Scientist: One aspartate stands out at this site, on a strand with further aspartates close on either side. It belongs to a putative beta-lactamase-inhibitor-like PepSY-like domain-containing protein from Fulvivirgaceae.

The target sequence is: MTFTSSNSTNMKKLLSLIIAISAITVVNGQDIAQSEVPSVILNNFKLNFEKATDVDWEIKGEEYKVEFEINHEDHDVWFDKKGNVLKHKQDLSLSNLPTNIKQKIETDFKSYKIDDIDKIEIAGKTTFEVELESNAGDKVVVFSSDGKVENQK

The starting design, an 88-residue minibinder, is: RRLSRRERRQLRQLRRQGRQDIVRFAQRLRRQLARKQAQAVQQYRAAGGRISLQALRQELQHLRARAARKLFRFVRATRRFIRAQIAQ

Structure prediction before any mutation:
Amino acid sequence: MTFTSSNSTNMKKLLSLIIAISAITVVNGQDIAQSEVPSVILNNFKLNFEKATDVDWEIKGEEYKVEFEINHEDHDVWFDKKGNVLKHKQDLSLSNLPTNIKQKIETDFKSYKIDDIDKIEIAGKTTFEVELESNAGDKVVVFSSDGKVENQK
Amino acid sequence: RRLSRRERRQLRQLRRQGRQDIVRFAQRLRRQLARKQAQAVQQYRAAGGRISLQALRQELQHLRARAARKLFRFVRATRRFIRAQIAQ
Repeated sequence: MTFTSSNSTNMKKLLSLIIAISAITVVNGQDIAQSEVPSVILNNFKLNFEKATDVDWEIKGEEYKVEFEINHEDHDVWFDKKGNVLKHKQDLSLSNLPTNIKQKIETDFKSYKIDDIDKIEIAGKTTFEVELESNAGDKVVVFSSDGKVENQK
Repeated sequence: RRLSRRERRQLRQLRRQGRQDIVRFAQRLRRQLARKQAQAVQQYRAAGGRISLQALRQELQHLRARAARKLFRFVRATRRFIRAQIAQ
């Protein structure tokens, strides 16, 4: 296993150390207790997501992730260490998908069934990532809030 | 269309990594679920009768259902990522 063309005895020693470190981090997991969450992050979370239940925290590098549920919808929110929201992802129920997007799907994706909907907010911009299923195959379509298709896969 | 030997090897590695990620995530969910269930039982015991046994059973079922949803979503996302890599 090498992703570089360089080969050396030192590379083998470094690879062994990287594997050992990776195994340690995997075994320890990424969960953290709420008491370990910086107060600026916890205060922002409590202020903006008062109805959250079933709350789990995770740390990954310099970012904190919280997972929670509100009204049967799953939420993921990522914070930087200063307490700014980097990303908010919401597993959106179909009834909460904006009507303009539903109509766009009915018009332009008639043969597809909606499997999953994520509402994603990054830097004040909201998009809706919709997973569509058909007999011919699946696709993921990203809609802007005004209903325009920004991307599809 | 046809994949080279190198490309087939890379695909096998990608699928193996995906399975490992799913197992790892499931183990994490199992640990989270165990802690949440223990907390629910502890709260029931501490309530001195204010929480019914049926309410406890409902909370335990809710915790399991949410964990299952998280796992299902993770598995689908992992498979979708792998399919996208194959299409490239």

Colleague: That is the target's Asp116, one of many acidic residues facing the binder's two helices. The site also includes a largely hydrophobic target helix. All structures and binding effects here are computed, and none of these binders has been made or measured.

Scientist: Each step edits the baseline, the leading design at that point. What happens with Q32E in the binder's first helix and R66A in its second?

Colleague: Predicted affinity is much lower, and the variant has no reliable placement. Gln32 hydrogen-bonded to the target's Asp31 and lay against Asp56, so glutamate probably meets repulsion. Arg66 formed salt bridges with the target's Asp54 and Asp74, plus hydrogen bonds to its backbone, which alanine's methyl group cannot replace. Either edit could be responsible, and neither is kept.

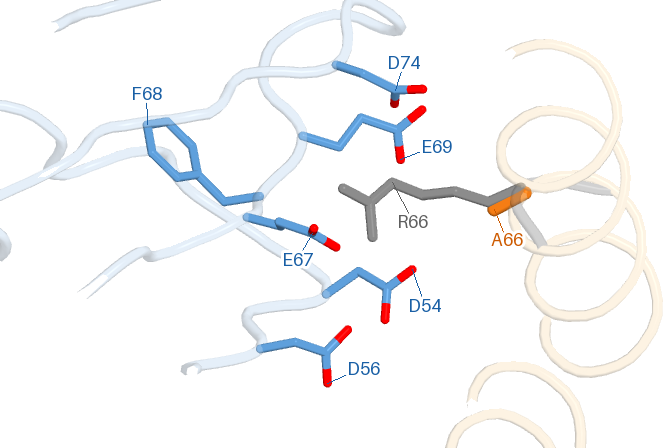
R66A is overlaid on the earlier pose near target Asp54, Phe68, Glu69 and Asp74, with the old side chain gray, the new one orange and target residues blue. The close-ups each come from a single predicted structure, whose polar contacts are dashed; the text follows the consensus of the predictions, so the two can differ.

Scientist: And R76K, in the second helix?

Colleague: Computed binding goes up, making this the baseline. Arg76 paired with the target's Glu131, while lysine also reaches Asp115 and Asp116. Its compact charged tip may fit this cluster better. The pose shifts too, with the binder's Arg35 gaining a salt bridge to Asp56 and Lys70 losing one, so the benefit may not be purely local.

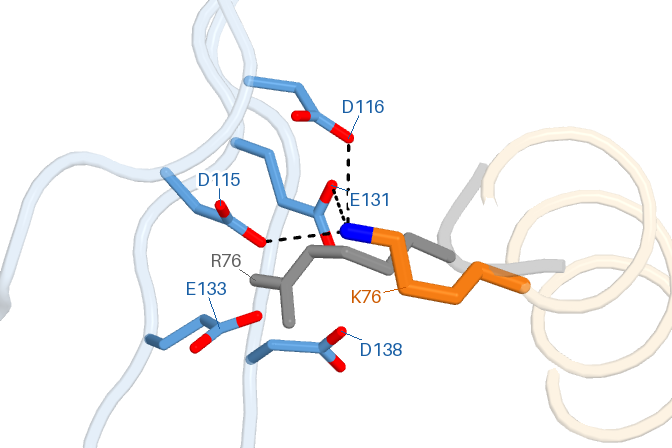
R76K is shown with target Asp115, Asp116 and Glu131.

Scientist: How do R69M and F81Y fare together, on the same helix?

Colleague: They send computed binding sharply down, with no dependable pose, and are discarded. In the baseline, Arg69 only grazes the target's Asp91, and Phe81 its Ile21. Methionine removes a positive charge near acids, and tyrosine adds a hydroxyl near a hydrophobic surface, but such light contacts don't explain so large a loss.

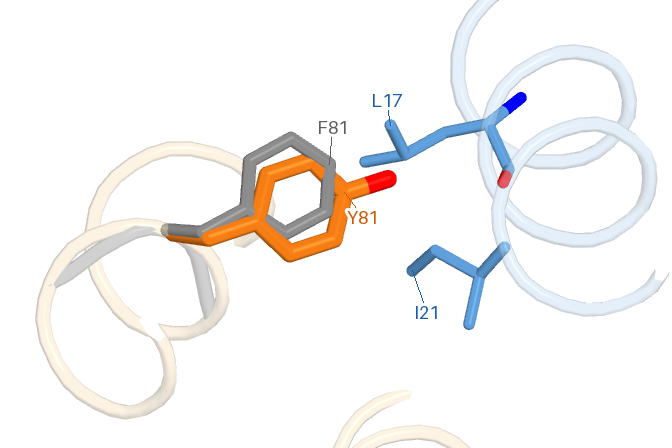
F81Y is overlaid on the earlier pose beside target Leu17 and Ile21.

Scientist: What about R24L, in the first helix?

Colleague: Predicted affinity is essentially unchanged, so the baseline stays. Arg24 had no consistent partner, and leucine merely brushes the target's Asn28, whose amide it cannot hydrogen-bond to.

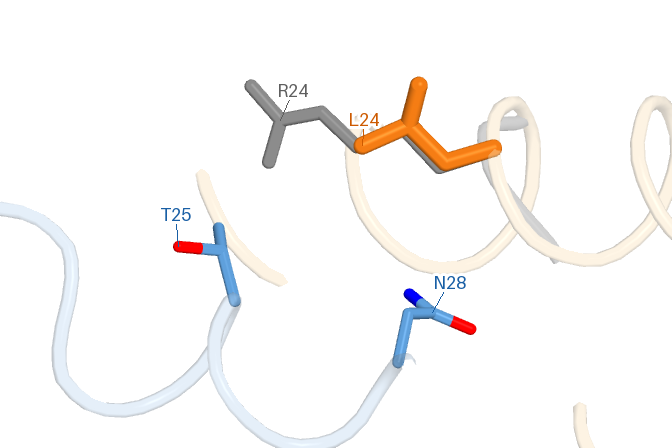
R24L is shown with target Thr25 and Asn28.

Scientist: Suppose R6V, near the amino terminus, comes with F81M?

Colleague: Computed binding holds about level, and the pair is not adopted. Position 6 has no lasting contact before or after, and methionine loses Phe81's faint touch on the target's Ile21. The pose shifts, bringing the binder's Gln27 against Ile21 and Ile24, and its Leu71 against Leu14, without a net benefit.

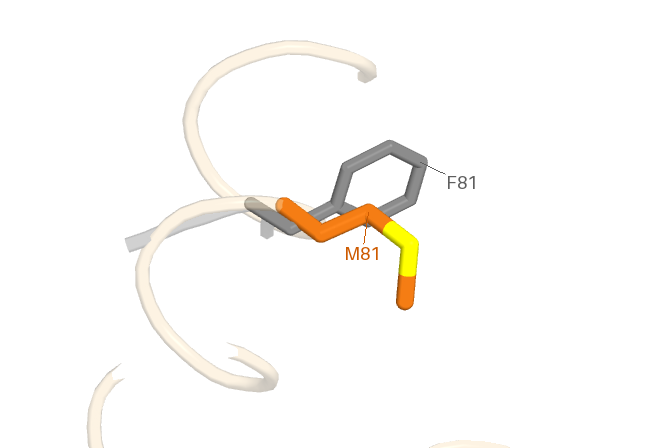
F81M is shown with the old binder overlaid on the new pose and no target residue close enough to draw.

Scientist: What follows from R28A and L63E, one in each helix?

Colleague: Predicted affinity is far lower, and no trustworthy complex emerges. Arg28 bridged the target's Asp31 and Glu58 and hydrogen-bonded to the Gly29 backbone, all beyond alanine's ability. Leu63 sat lightly against the target's Asp54, where glutamate would put like charges together. Both are plausible causes, and both are dropped.

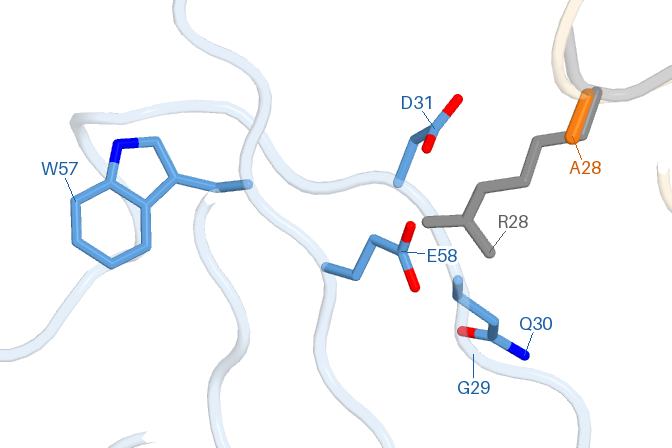
R28A is overlaid on the earlier pose near target Gly29, Asp31 and Glu58.

Scientist: And K76L alone?

Colleague: Computed binding goes down steeply, leaving the pose uncertain. Leucine cannot make lysine's salt bridges to the target's Asp115, Asp116 and Glu131. This single edit suggests that the cluster needs a positive partner, and Lys76 stays.

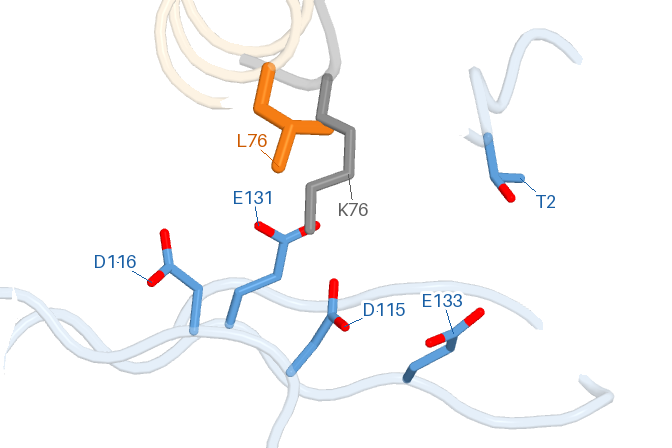
K76L is shown with target Asp115, Asp116 and Glu131.

Scientist: What does R73P do, a helical turn away?

Colleague: Predicted affinity ends up much lower, without a credible pose, so arginine remains. Arg73 paired with the target's Asp91, Asp116 and Asp118, despite the like charge of nearby Lys89. Proline removes that attraction and also tends to disrupt helices, so both charge and shape may contribute.

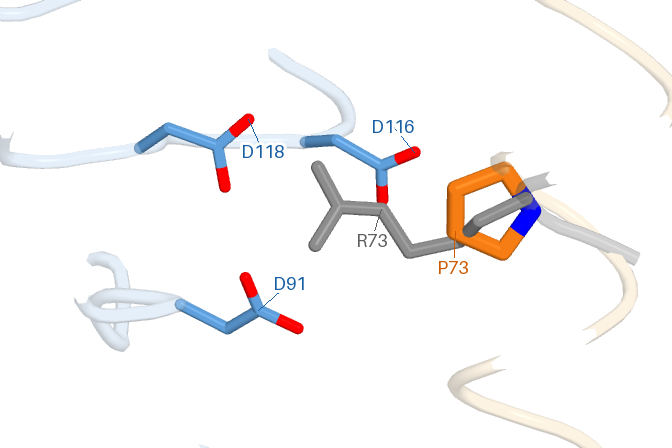
R73P is overlaid on the earlier pose beside target Asp91, Asp116 and Asp118.

Scientist: How about R66S with Q85R, near the carboxyl terminus?

Colleague: Down goes computed binding, by a wide margin, and the placement is unresolved. Neither edit is retained. Serine is too short and uncharged to replace Arg66 between the target's Asp54 and Asp74, whereas Gln85 had no regular contact to lose. Both variants lacking Arg66 do poorly, which implicates it, though each carries another edit.

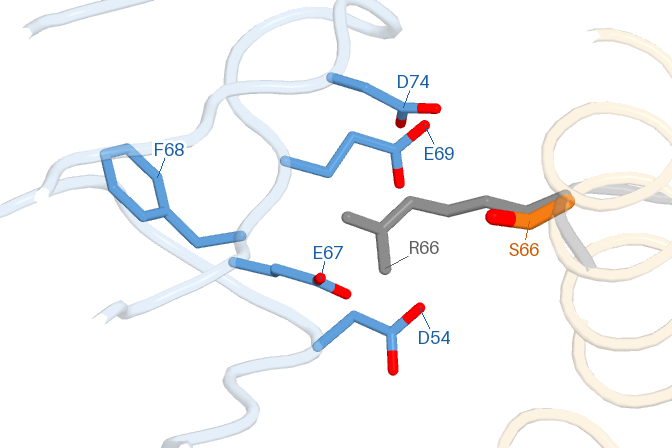
R66S is overlaid on the earlier pose near target Asp54, Glu69 and Asp74.

Scientist: What comes of D21N, in the first helix?

Colleague: Predicted affinity is higher, and this becomes the baseline. Asp21 rested against the target's Thr25, while asparagine hydrogen-bonds to the backbone of Ile24. Its amide can donate a hydrogen bond where a carboxylate cannot, which may be the advantage. The pose also moves, bringing the binder's Glu7 against the target's Lys13 and Leu17, and Gln10 against Leu17.

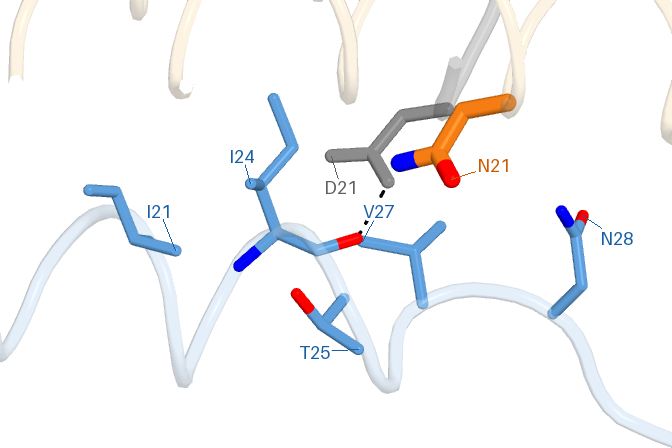
D21N is shown with target Ile24, Thr25 and Asn28.

Scientist: And R24Q with K36H, along that helix?

Colleague: Together they take computed binding up, and both join the baseline. Arg24 only skimmed the target's Asn28, but glutamine hydrogen-bonds to it. Lys36 had salt bridges with the target's Asp54 and Asp56; histidine lies against both and hydrogen-bonds to Asp56.

Elsewhere, the binder's Arg31 gains a salt bridge to Asp31 and Asn21 a backbone hydrogen bond to Asn28. Gln32 loses its hydrogen bond, Arg66 loses its backbone bond and packing at Asp54, and Glu59 comes close to that aspartate. Well-placed neutral polar groups seem to suit this stretch, but the credit cannot be divided.

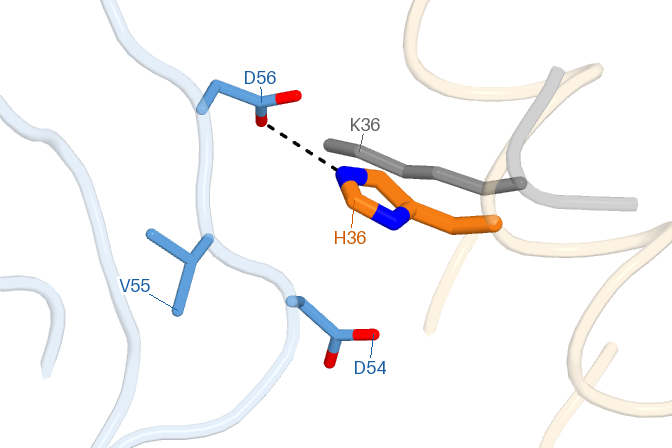
K36H is shown with target Asp54, Val55 and Asp56.

Scientist: What is the effect of K76F?

Colleague: Predicted affinity is lower, so lysine is kept. The salt bridges to the target's Asp115, Asp116 and Glu131 vanish, and phenylalanine finds no stable contact. The binder's Arg80 and Arg83 also lose Asp138. As with leucine, hydrophobic bulk appears a poor substitute for charge.

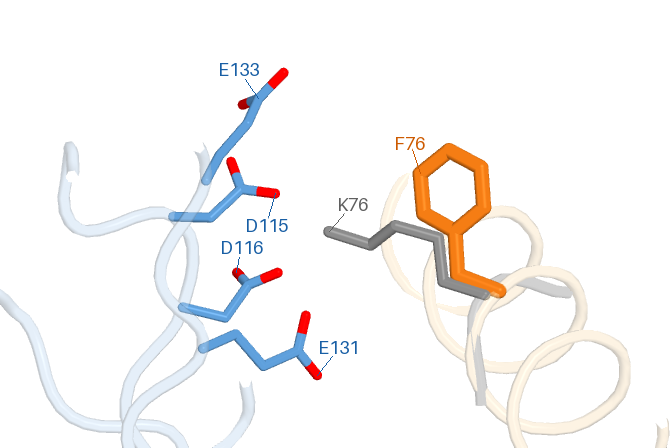
K76F is shown with target Asp115, Asp116 and Glu131.

Scientist: And F74M with R83M, both in the second helix?

Colleague: Computed binding goes down, leaving the baseline as it is. Phe74 sat against the target's Val27, which the more flexible methionine hardly reaches. Met83 gives up arginine's salt bridge with Asp138. The binder's Arg80 loses Asp138 too, while Gln24 loses its bond to Asn28 and Glu7 its contact with Lys13. Lost packing, lost charge or both could account for it.

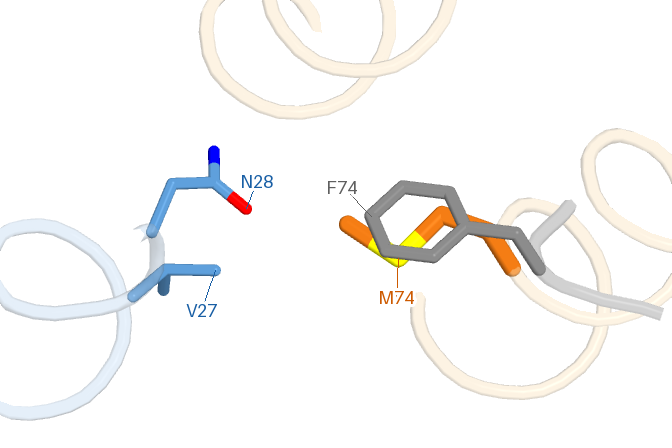
F74M is shown with target Val27 and Asn28.

Scientist: Where do V41I in the first helix and E59R in the second lead?

Colleague: To higher predicted affinity, and both are carried forward. Position 41 has no persistent target contact with either side chain. Glu59 sat near the like-charged target Asp54, and arginine turns that into a salt bridge. The charge reversal is the likelier explanation, though an indirect effect of isoleucine isn't excluded.

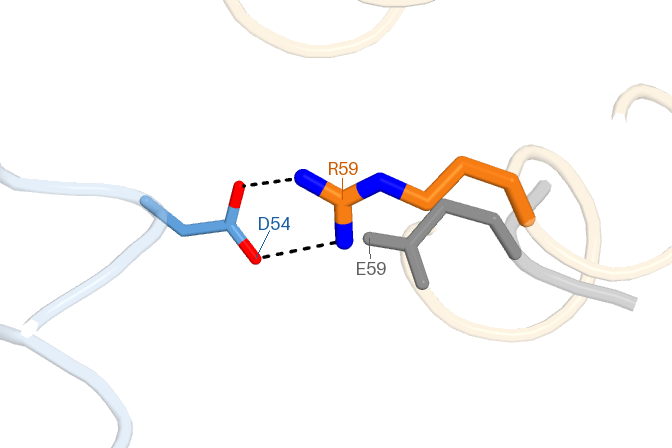
E59R is shown with target Asp54.

Scientist: What about R73K?

Colleague: Computed binding stays about the same, and Arg73 is retained. Lysine preserves the salt bridges to the target's Asp91, Asp116 and Asp118, although the binder's Lys76 loses Asp116. Either positive side chain seems to serve here.

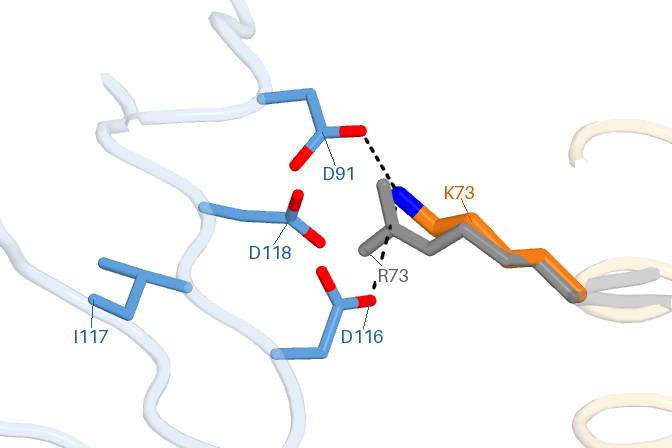
R73K is shown with target Asp91, Asp116 and Asp118.

Scientist: Which design comes out best overall?

Colleague: The one combining D21N, R24Q, K36H, V41I, E59R and R76K. Its predicted affinity is far higher than the starting design's, and its interface is modelled with confidence.

Its sequence is: RRLSRRERRQLRQLRRQGRQNIVQFAQRLRRQLARHQAQAIQQYRAAGGRISLQALRQRLQHLRARAARKLFRFVKATRRFIRAQIAQ

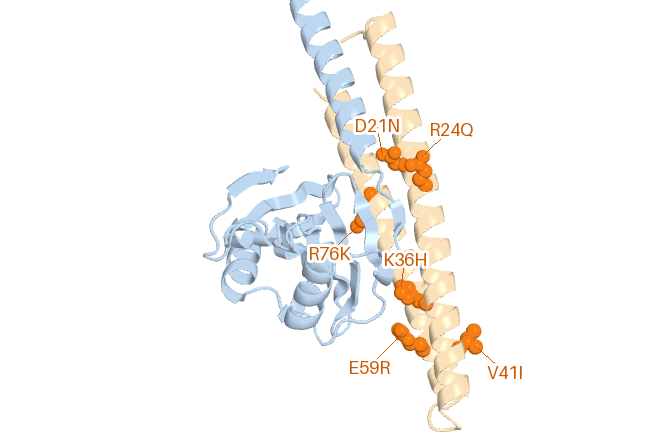
The final complex has the target in pale blue, the binder in pale orange and the side chains that differ from the start as orange spheres.

Scientist: So what does this target want from a binder?

Colleague: The predictions favor positive side chains facing its acidic strands, most clearly lysine at binder position 76 and arginine or lysine at 73, around the target's Asp116. With evidence only from paired edits, they also favor Arg28 by the target's Asp31 and Glu58, Arg59 by Asp54, Arg66 by Asp74, and Arg83 by Asp138.

Neutral hydrogen-bonding groups suit binder position 21 and probably 24 and 36. In the final model, the binder's Leu14, Phe81 and Ile82 cover the hydrophobic helix around the target's Ile24, and Phe74 meets Val27, though their individual contributions are unsettled. The predictions argue against hydrophobic residues at 76, proline at 73 and, less directly, shortening Arg28 or Arg66 or placing acids opposite the target's aspartates.